A surface that mixes charged side chains with a proline-containing loop poses an awkward chemical problem: a binder must cover the nonpolar atoms while making up for the water it strips from the polar ones. Such a site, on a DUF2442 domain-containing protein from Cyanophyceae, was the target for an antibody Fv. All structures and binding outcomes described here came from computation, and none was measured.

Target sequence: MDSYDVGSIMTNSIPIDPDIQQQIDNARHQEEVLEKREPRAKRAWFNPVDNTIEIELKTGVRASFPIHLLQGLQGATSEQLADVEISPSGYGLHWKSLDADLAVPALMSQIFGSRAWMAELERTGQLIKEEV

Starting Fv: VH: EVQLVESGGGLVQPGGSLRLSCAASGFTFSDYNMSWVRQAPGKGLEWVSVIYINGKTYYADSVKGRFTISRHNSKNTLYLQMNSLRAEDTAVYYCARIDYAMDVWGQGTTVTVSS VL: DIVMTQSPSFLSASVGDRVTITCRASQGIKNVLAWYQQKPGKAPKLLIYAANTLQSGVPSRFSGSGSGTEFTLTISSLQPEDFATYYCQQDFSTDSLTFGQGTKLEIK

Predicted structure:
């Protein structure tokens, strides 16, 4: 939302109050810091009880992803799923025995594979969640 | 102050062994993947090894089977055990912390393998 | 292993010049690329991570761009302290953290 775009037009004509300018600068800095904090995994593992891939982010936030949504993991054994590795900076999850790779930023945006994979999930109704 | 300080370098004959240490301070050591990177005189940076927070390790082909990376989290220390040293292992050895990239480096310790 | 190739290997430039160094990966690495600066006798220093994100404390004249297989490091107005060797590096793969061969930037 661009309320300050209206303010930007006005600032070309009227000097900005120093206090308002400081607030703008602080908000701009915070936005830049947040953009540099894309999600990266610290740990990842397979949960056989829930049949999910678990991720702990560098922030400590945890997320769980059902195996059936994740491209490349269908039909895998528990041993294969448990053999998940993360890349050194936490960008990717990799299953070498399955030749499967998933990006943590994509997973956190609910993108579980290629465009074709996501279209197939949509077509078969696998992205529909029951509301409570 | 986030710091990494390498030690244990020196002069060693071919076929010998040497153990490098990297002392970490100013951060929670057990939360970070760690790496060794080396640089031969006049040459570029060469990745040597990585150890993950879960203990998994990987090595460059040039050192696999001869070098072992390890960590002792309660001592905040990273190690590189180097066996069967060769002249081509002569280099400055750096330890590095991996966050979004290798964001903290030690000053390096020099290993010279010469007869 | 993912091979990282820098271009040029050697660059001569004057203070105030705009310089561009390129890095090519032998396969796609998304944005998982870092740039380092190294001066003689010193440890490398991280400049840019995630292809285009400036490390804290690095001057804004440094910038990075690219994704996939092609990446660039740009210095918008070269300063005397920028003469150094620059390395790109990927850690997209779990088992290999490869560096480019380096680009030495010298005063013309």
């Amino acid at each position: 939302m661009d309320s300050y775009d209206v303010g930007s037009i006005m600032t070309n004509s009227i000097p900005i109050d120093p206090d308002i300018q400081q607030q703008i600068d602080n908000a701009r800095h915070q936005e830049e810091v947040l953009e540099k904090r894309e999600p990266r995994a610290k740990r990842a593992w397979f949960n056989p009880v829930d049949n999910t891939i678990e991720i702990e982010l560098k922030t400590g936030v945890r997320a769980s992803f059902p195996i059936h949504l994740l491209q490349g993991l269908q039909g895998a054994t528990s041993e294969q799923l448990a053999d998940v590795e993360i890349s050194p900076s936490g960008y990717g999850l990799h299953w070498k025995s399955l030749d499967a790779d998933l990006a943590v930023p994509a997973l956190m945006s609910q993108i579980f594979g290629s465009r074709a994979w996501m279209a197939e999930l949509e077509r078969t109704g696998q992205l529909i969640k029951e509301e409570v | 102050e986030v710091q990494l300080v390498e030690s244990g370098g020196g002069l060693v004959q071919p076929g010998g062994s040497l153990r490098l240490s990297c002392a970490a301070s100013g951060f929670t050591f057990s939360d970070y993947n760690m790496s060794w990177v080396r640089q031969a005189p006049g040459k570029g940076l060469e990745w040597v090894s990585v150890i993950y927070i879960n203990g998994k390790t990987y090595y460059a082909d040039s050192v696999k089977g001869r070098f072992t990376i390890s960590r002792h989290n309660s001592k905040n220390t990273l190690y590189l055990q180097m066996n069967s040293l060769r002249a081509e292992d002569t280099a400055v050895y750096y330890c590095a912390r991996i966050d979004y990239a290798m964001d903290v480096w030690g000053q390096g310790t020099t290993v010279t393998v010469s007869s | 292993d993912i091979v990282m190739t820098q271009s040029p290997s050697f660059l001569s430039a004057s203070v105030g010049d705009r310089v561009t160094i390129t890095c090519r990966a032998s396969q796609g690495i998304k944005n998982v690329l870092a740039w380092y600066q190294q001066k003689p006798g010193k440890a490398p220093k991280l400049l840019i991570y995630a292809a285009n994100t400036l490390q804290s404390g690095v001057p804004s004249r440094f910038s990075g761009s690219g994704s996939g297989t092609e990446f660039t490091l740009t210095i918008s107005s070269l300063q005397p302290e920028d003469f150094a060797t620059y390395y790109c590096q990927q850690d997209f793969s779990t088992d290999s953290l490869t560096f480019g061969q380096g680009t030495k930037l010298e005063i013309k």

Antibody residues carry H: for the heavy chain or L: for the light chain, numbered sequentially along each; target residues have no prefix.

The first candidate changed A to I at position 50 of the light chain, in CDR-L2, where L:A50 only grazed R40. It was predicted to bind more weakly than the starting design. L:I50 lay against E38, and a larger hydrocarbon beside that carboxylate may have hindered its solvation without offering a polar partner.

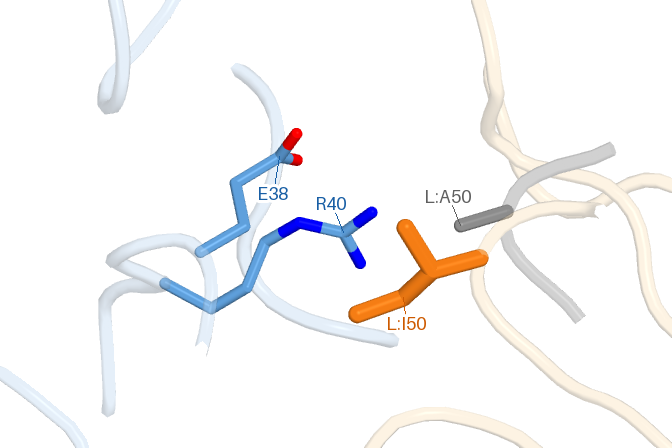
A to I at L:50 near E38 and R40, with the old side chain gray, the new one orange and target residues blue. In every panel, a dashed line is a polar contact in that particular model; a bond that most other predictions lack is treated as absent in the text.

In CDR-H3, Y to W at position 100 replaced a residue that rested against E38 and R40 and hydrogen bonded to the E38 backbone. The calculation disfavored it. H:W100 contacted R37, R40 and K58, and L:Y49 gained a hydrogen bond to R37, but the interactions with E38 disappeared. The larger ring apparently could not compensate for the tyrosine's backbone hydrogen bond.

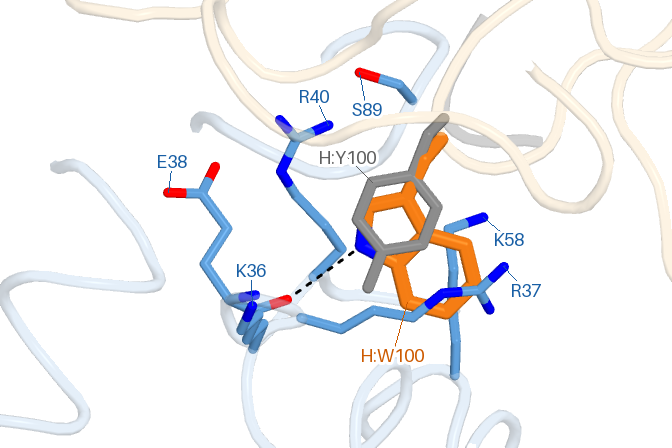
Y to W at H:100, with R37, E38, R40 and K58.

The next candidate combined D to L at position 31 of the heavy chain with T to I at position 94 of the light chain. H:D31, in CDR-H1, formed a salt bridge with K42, while L:T94, in CDR-L3, hydrogen bonded to E85 and touched both E85 and H94. The pair was predicted to diminish binding greatly, and no reliable complex emerged. Removing polar partners from charged target residues was a plausible cause, although neither substitution could be blamed individually.

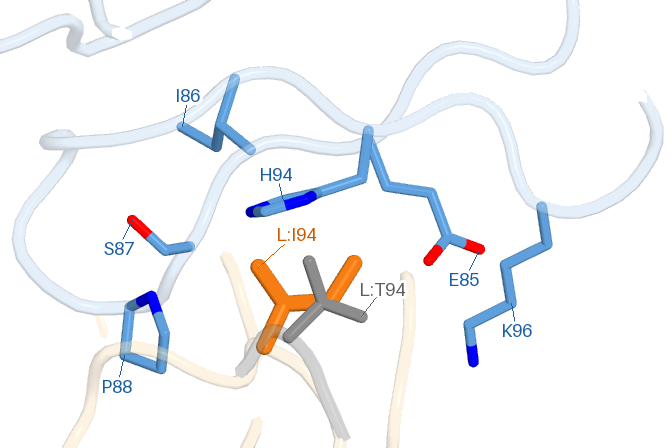
T to I at L:94, overlaid on the earlier design's pose, near E85, H94 and K96.

Another pair joined M to L at position 102 of the heavy chain with N to E at position 31 of the light chain. H:M102, in CDR-H3, had no persistent target contact, and L:N31, in CDR-L1, brushed E38, R40 and Y91. This candidate was predicted to bind more tightly and became the best design so far. H:L102 still made no lasting contact, whereas L:E31 settled against Y91 despite the nearby like charge of E38. H:I98 also reached S89, and H:I53 left R43. Improved packing may have contributed, but the credit could not be divided between the substitutions.

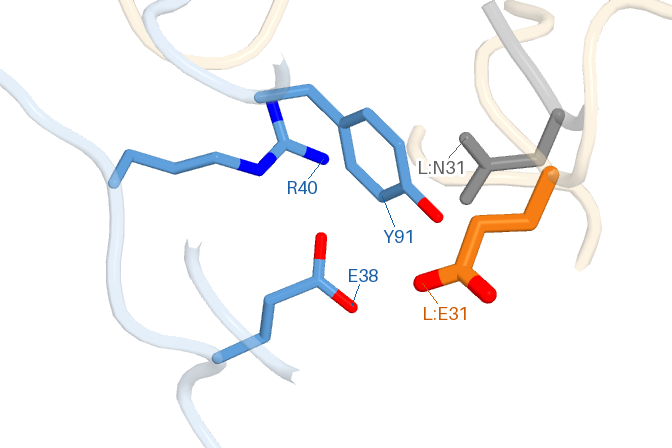
N to E at L:31, with E38, R40 and Y91.

On this background, D to N at position 31 of the heavy chain neutralized the salt-bridge partner of K42. The substitution was computed to be unfavorable. H:N31 scarcely met the lysine, and since the two side chains are similar in size, the lost charge was the likely explanation.

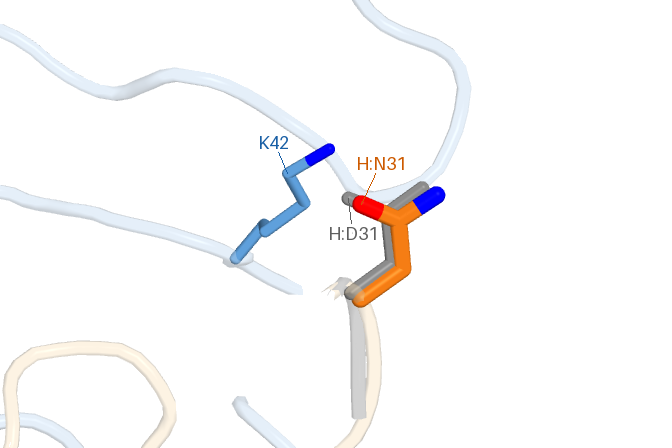
D to N at H:31 beside K42.

H:K56, in CDR-H2, formed a salt bridge with E85. Changing K to Y at position 56 was predicted to be very harmful. The complex could not be modelled with confidence, so the cause remained an inference: a neutral aromatic ring would leave E85 without its positive partner.

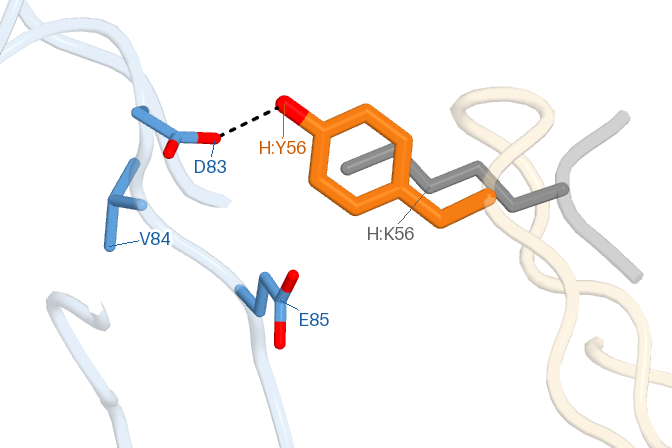
K to Y at H:56, with D83, V84 and E85.

N to D at position 33 of the heavy chain was tried together with the reversion of E to N at position 31 of the light chain. H:N33, in CDR-H1, hydrogen bonded to the P88 backbone, and L:E31 lay against Y91, close to E38. The calculation strongly disfavored this candidate and gave no dependable binding geometry. Aspartate lacks the amide hydrogens that asparagine can donate to a backbone carbonyl, which offered a possible reason, though that substitution was not tested alone.

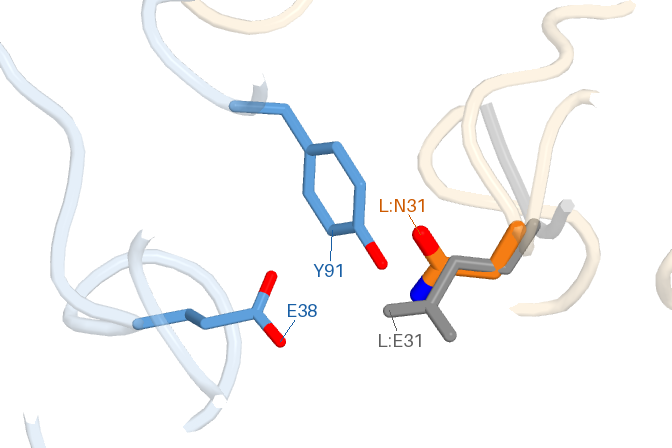
E to N at L:31, with E38 and Y91.

Y to T at position 52 of the heavy chain shortened a CDR-H2 residue that stretched across I86, S87 and P88 and hydrogen bonded to the I86 backbone. Predicted binding was much weaker. H:T52 made no sustained contact, and L:T94 lost its hydrogen bond to E85. New packing by H:V50, H:I53 and H:Y58 seemed a poor replacement for the tyrosine's reach.

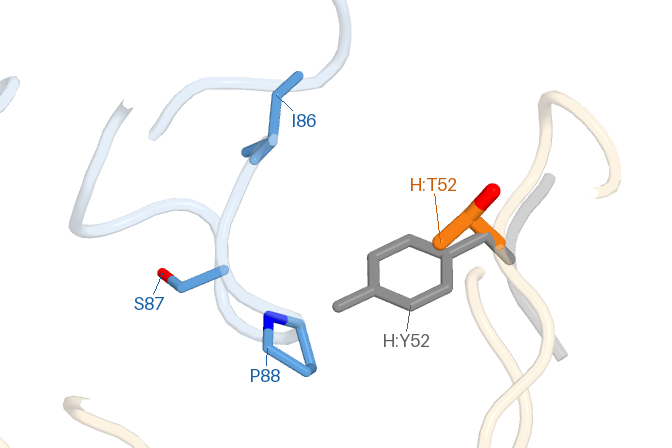
Y to T at H:52, with I86, S87 and P88.

Within CDR-L1, E to N at position 31 was then paired with V to A at position 32. Both original residues touched Y91, with L:E31 also near E38. The combination was predicted to be harmless but brought no gain, and it was not retained. Both new residues kept contact with Y91, and L:N31 added a hydrogen bond to it through its own backbone. New backbone hydrogen bonds from H:D99 to K58 and H:Y100 to R40 may have offset the loss of the H:D31 salt bridge and some L:D91 contacts. The result also cast suspicion on H:D33 in the earlier pair containing this reversion.

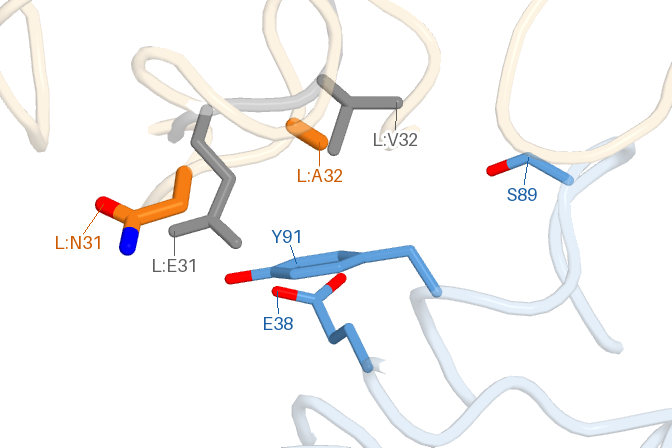
E to N at L:31 and V to A at L:32, with E38, S89 and Y91.

I to V at position 98 trimmed a carbon from a CDR-H3 side chain that contacted P88 and S89. This was predicted to diminish binding. H:V98 retained P88 but no longer reached S89, suggesting that the extra length of isoleucine filled useful space against the loop.

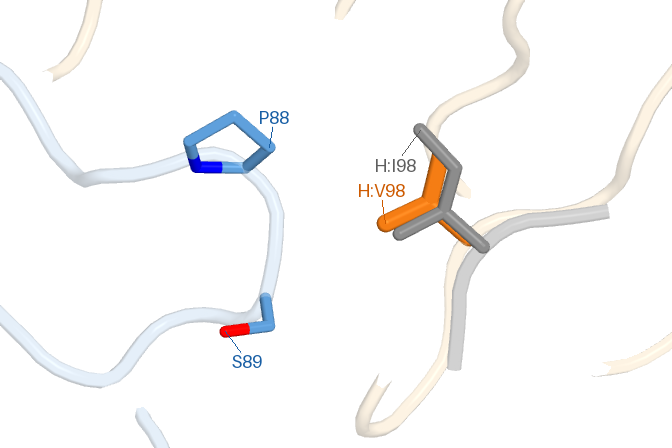
I to V at H:98 beside P88 and S89.

The heavy-chain tyrosine spanning I86 to P88 was changed again, with Y to V at position 52. The substitution was computed to be highly unfavorable. Like threonine, H:V52 failed to engage the target steadily, and the bond from L:T94 to E85 was again lost. Since polar and nonpolar short side chains fared alike, the position probably needed the ring, its hydroxyl or both.

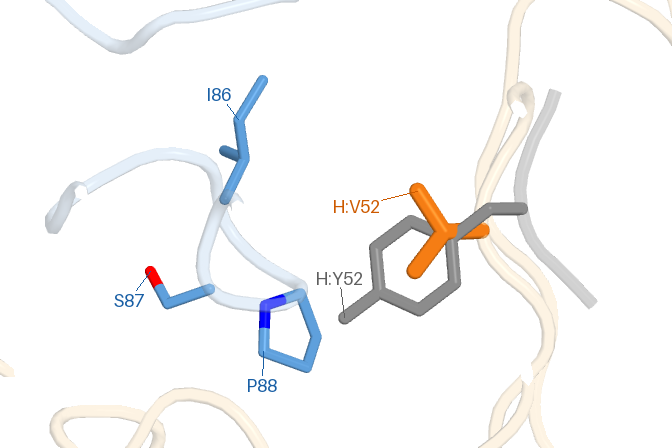
Y to V at H:52, with I86, S87 and P88.

In CDR-L1, K to Y at position 30 replaced a lysine that leaned on Y91. Predicted binding was essentially unchanged, and the lysine stayed. L:Y30 touched the same residue, so either an aliphatic stem or an aromatic ring appeared to supply adequate surface.

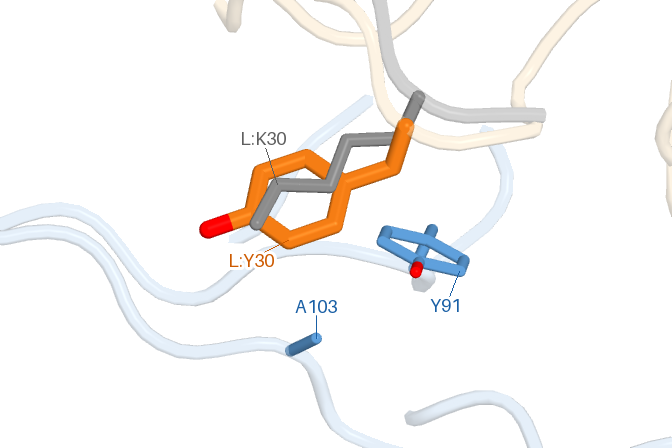
K to Y at L:30, with Y91 and A103.

S to A at position 93 removed a hydroxyl from CDR-L3, where L:S93 made only glancing contact with S87 and P88. The calculation was indifferent, and the substitution was not carried forward. L:A93 remained equally peripheral, implying that the hydroxyl had contributed little.

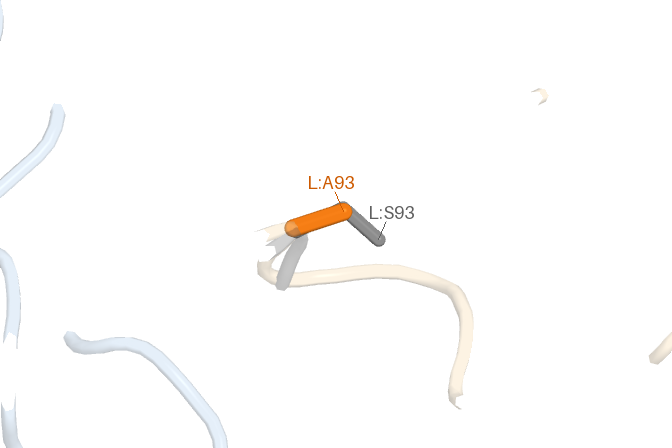
S to A at L:93, with no target residue near enough to be drawn.

In the same loop, D to L at position 91 replaced a residue that contacted P88 and hydrogen bonded to both the backbone and side chain of S89. The candidate was predicted to bind far more weakly. L:L91 merely skimmed S87, P88 and S89, while H:Y52 lost its packing with I86, H:I98 with S89, and L:E31 with Y91. The aspartate's hydrogen bonds may therefore have helped position the loop for both chains.

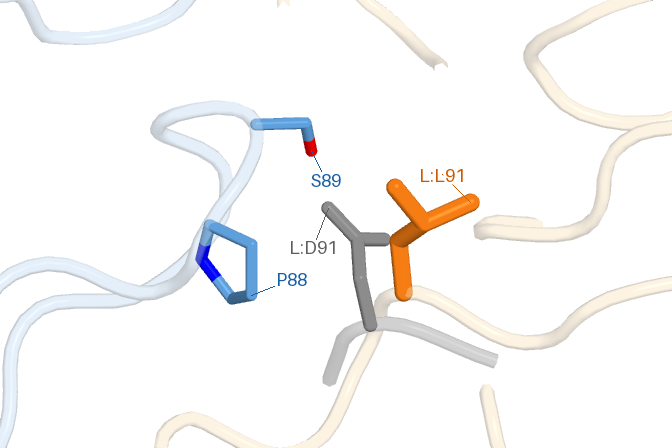
D to L at L:91 beside P88 and S89.

T to P at position 94 of the light chain removed the threonine that hydrogen bonded to E85 and rested on H94. It was predicted to boost binding and was incorporated into the best design so far. L:P94 gave up the hydrogen bond but fitted against both residues; H:I53 regained R43, and L:E31 hydrogen bonded to Y91. Proline may have stiffened CDR-L3 in a suitable shape. The threonine's hydrogen bond was evidently dispensable, so its loss alone was unlikely to explain the earlier pair containing L:I94.

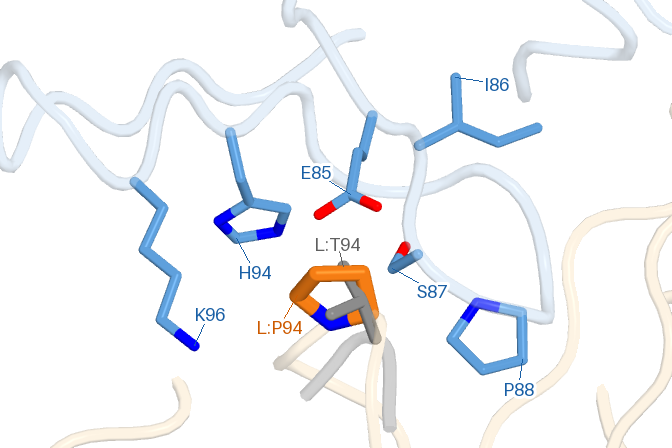
T to P at L:94, with E85, I86 and H94.

With the proline in place, L to I at position 97 shifted the branch point of a CDR-L3 side chain that touched P88. The calculation favored this substitution, and it was kept. L:I97 still contacted P88, while H:Y100 gained packing with K58 and L:P94 with I86. The local contact did not explain the improvement, although a subtle reseating of the interface might have.

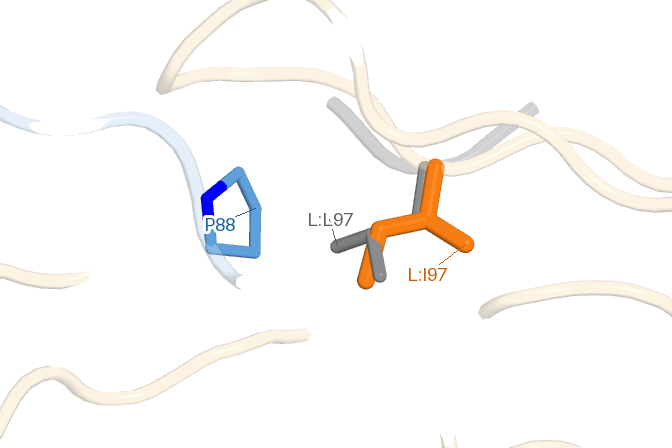
L to I at L:97 beside P88.

The best design overall carried H:L102, L:E31, L:P94 and L:I97, and was predicted to bind far more tightly than the starting Fv, with a confidently modelled interface.

Final Fv: VH: EVQLVESGGGLVQPGGSLRLSCAASGFTFSDYNMSWVRQAPGKGLEWVSVIYINGKTYYADSVKGRFTISRHNSKNTLYLQMNSLRAEDTAVYYCARIDYALDVWGQGTTVTVSS VL: DIVMTQSPSFLSASVGDRVTITCRASQGIKEVLAWYQQKPGKAPKLLIYAANTLQSGVPSRFSGSGSGTEFTLTISSLQPEDFATYYCQQDFSPDSITFGQGTKLEIK

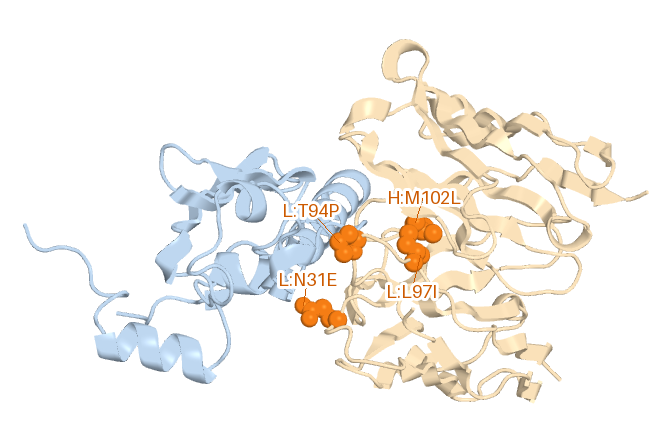
The whole final complex, with the target pale blue, the binder pale orange and side chains that differ from the start as orange spheres.

Taken together, the predictions favored a binder that enclosed I86 to S89 while satisfying its polar groups. That meant a tyrosine at H:52, a hydrogen-bonding aspartate at L:91, probably an amide donor at H:33, and isoleucines at H:98 and L:97 against P88. Around this center, they favored proline at L:94 against E85 and H94, tyrosine at H:100 reaching the E38 backbone, a positive charge at H:56 opposite E85, and a negative charge at H:31 opposite K42. Positions L:30 to L:32 beside Y91, and the peripheral L:93, tolerated the alternatives tried. The predictions argued against shortening the side chains that covered the loop, neutralizing the partners of E85 and K42, replacing the partner of S89 with a hydrocarbon, and adding bulk at L:50 or H:100.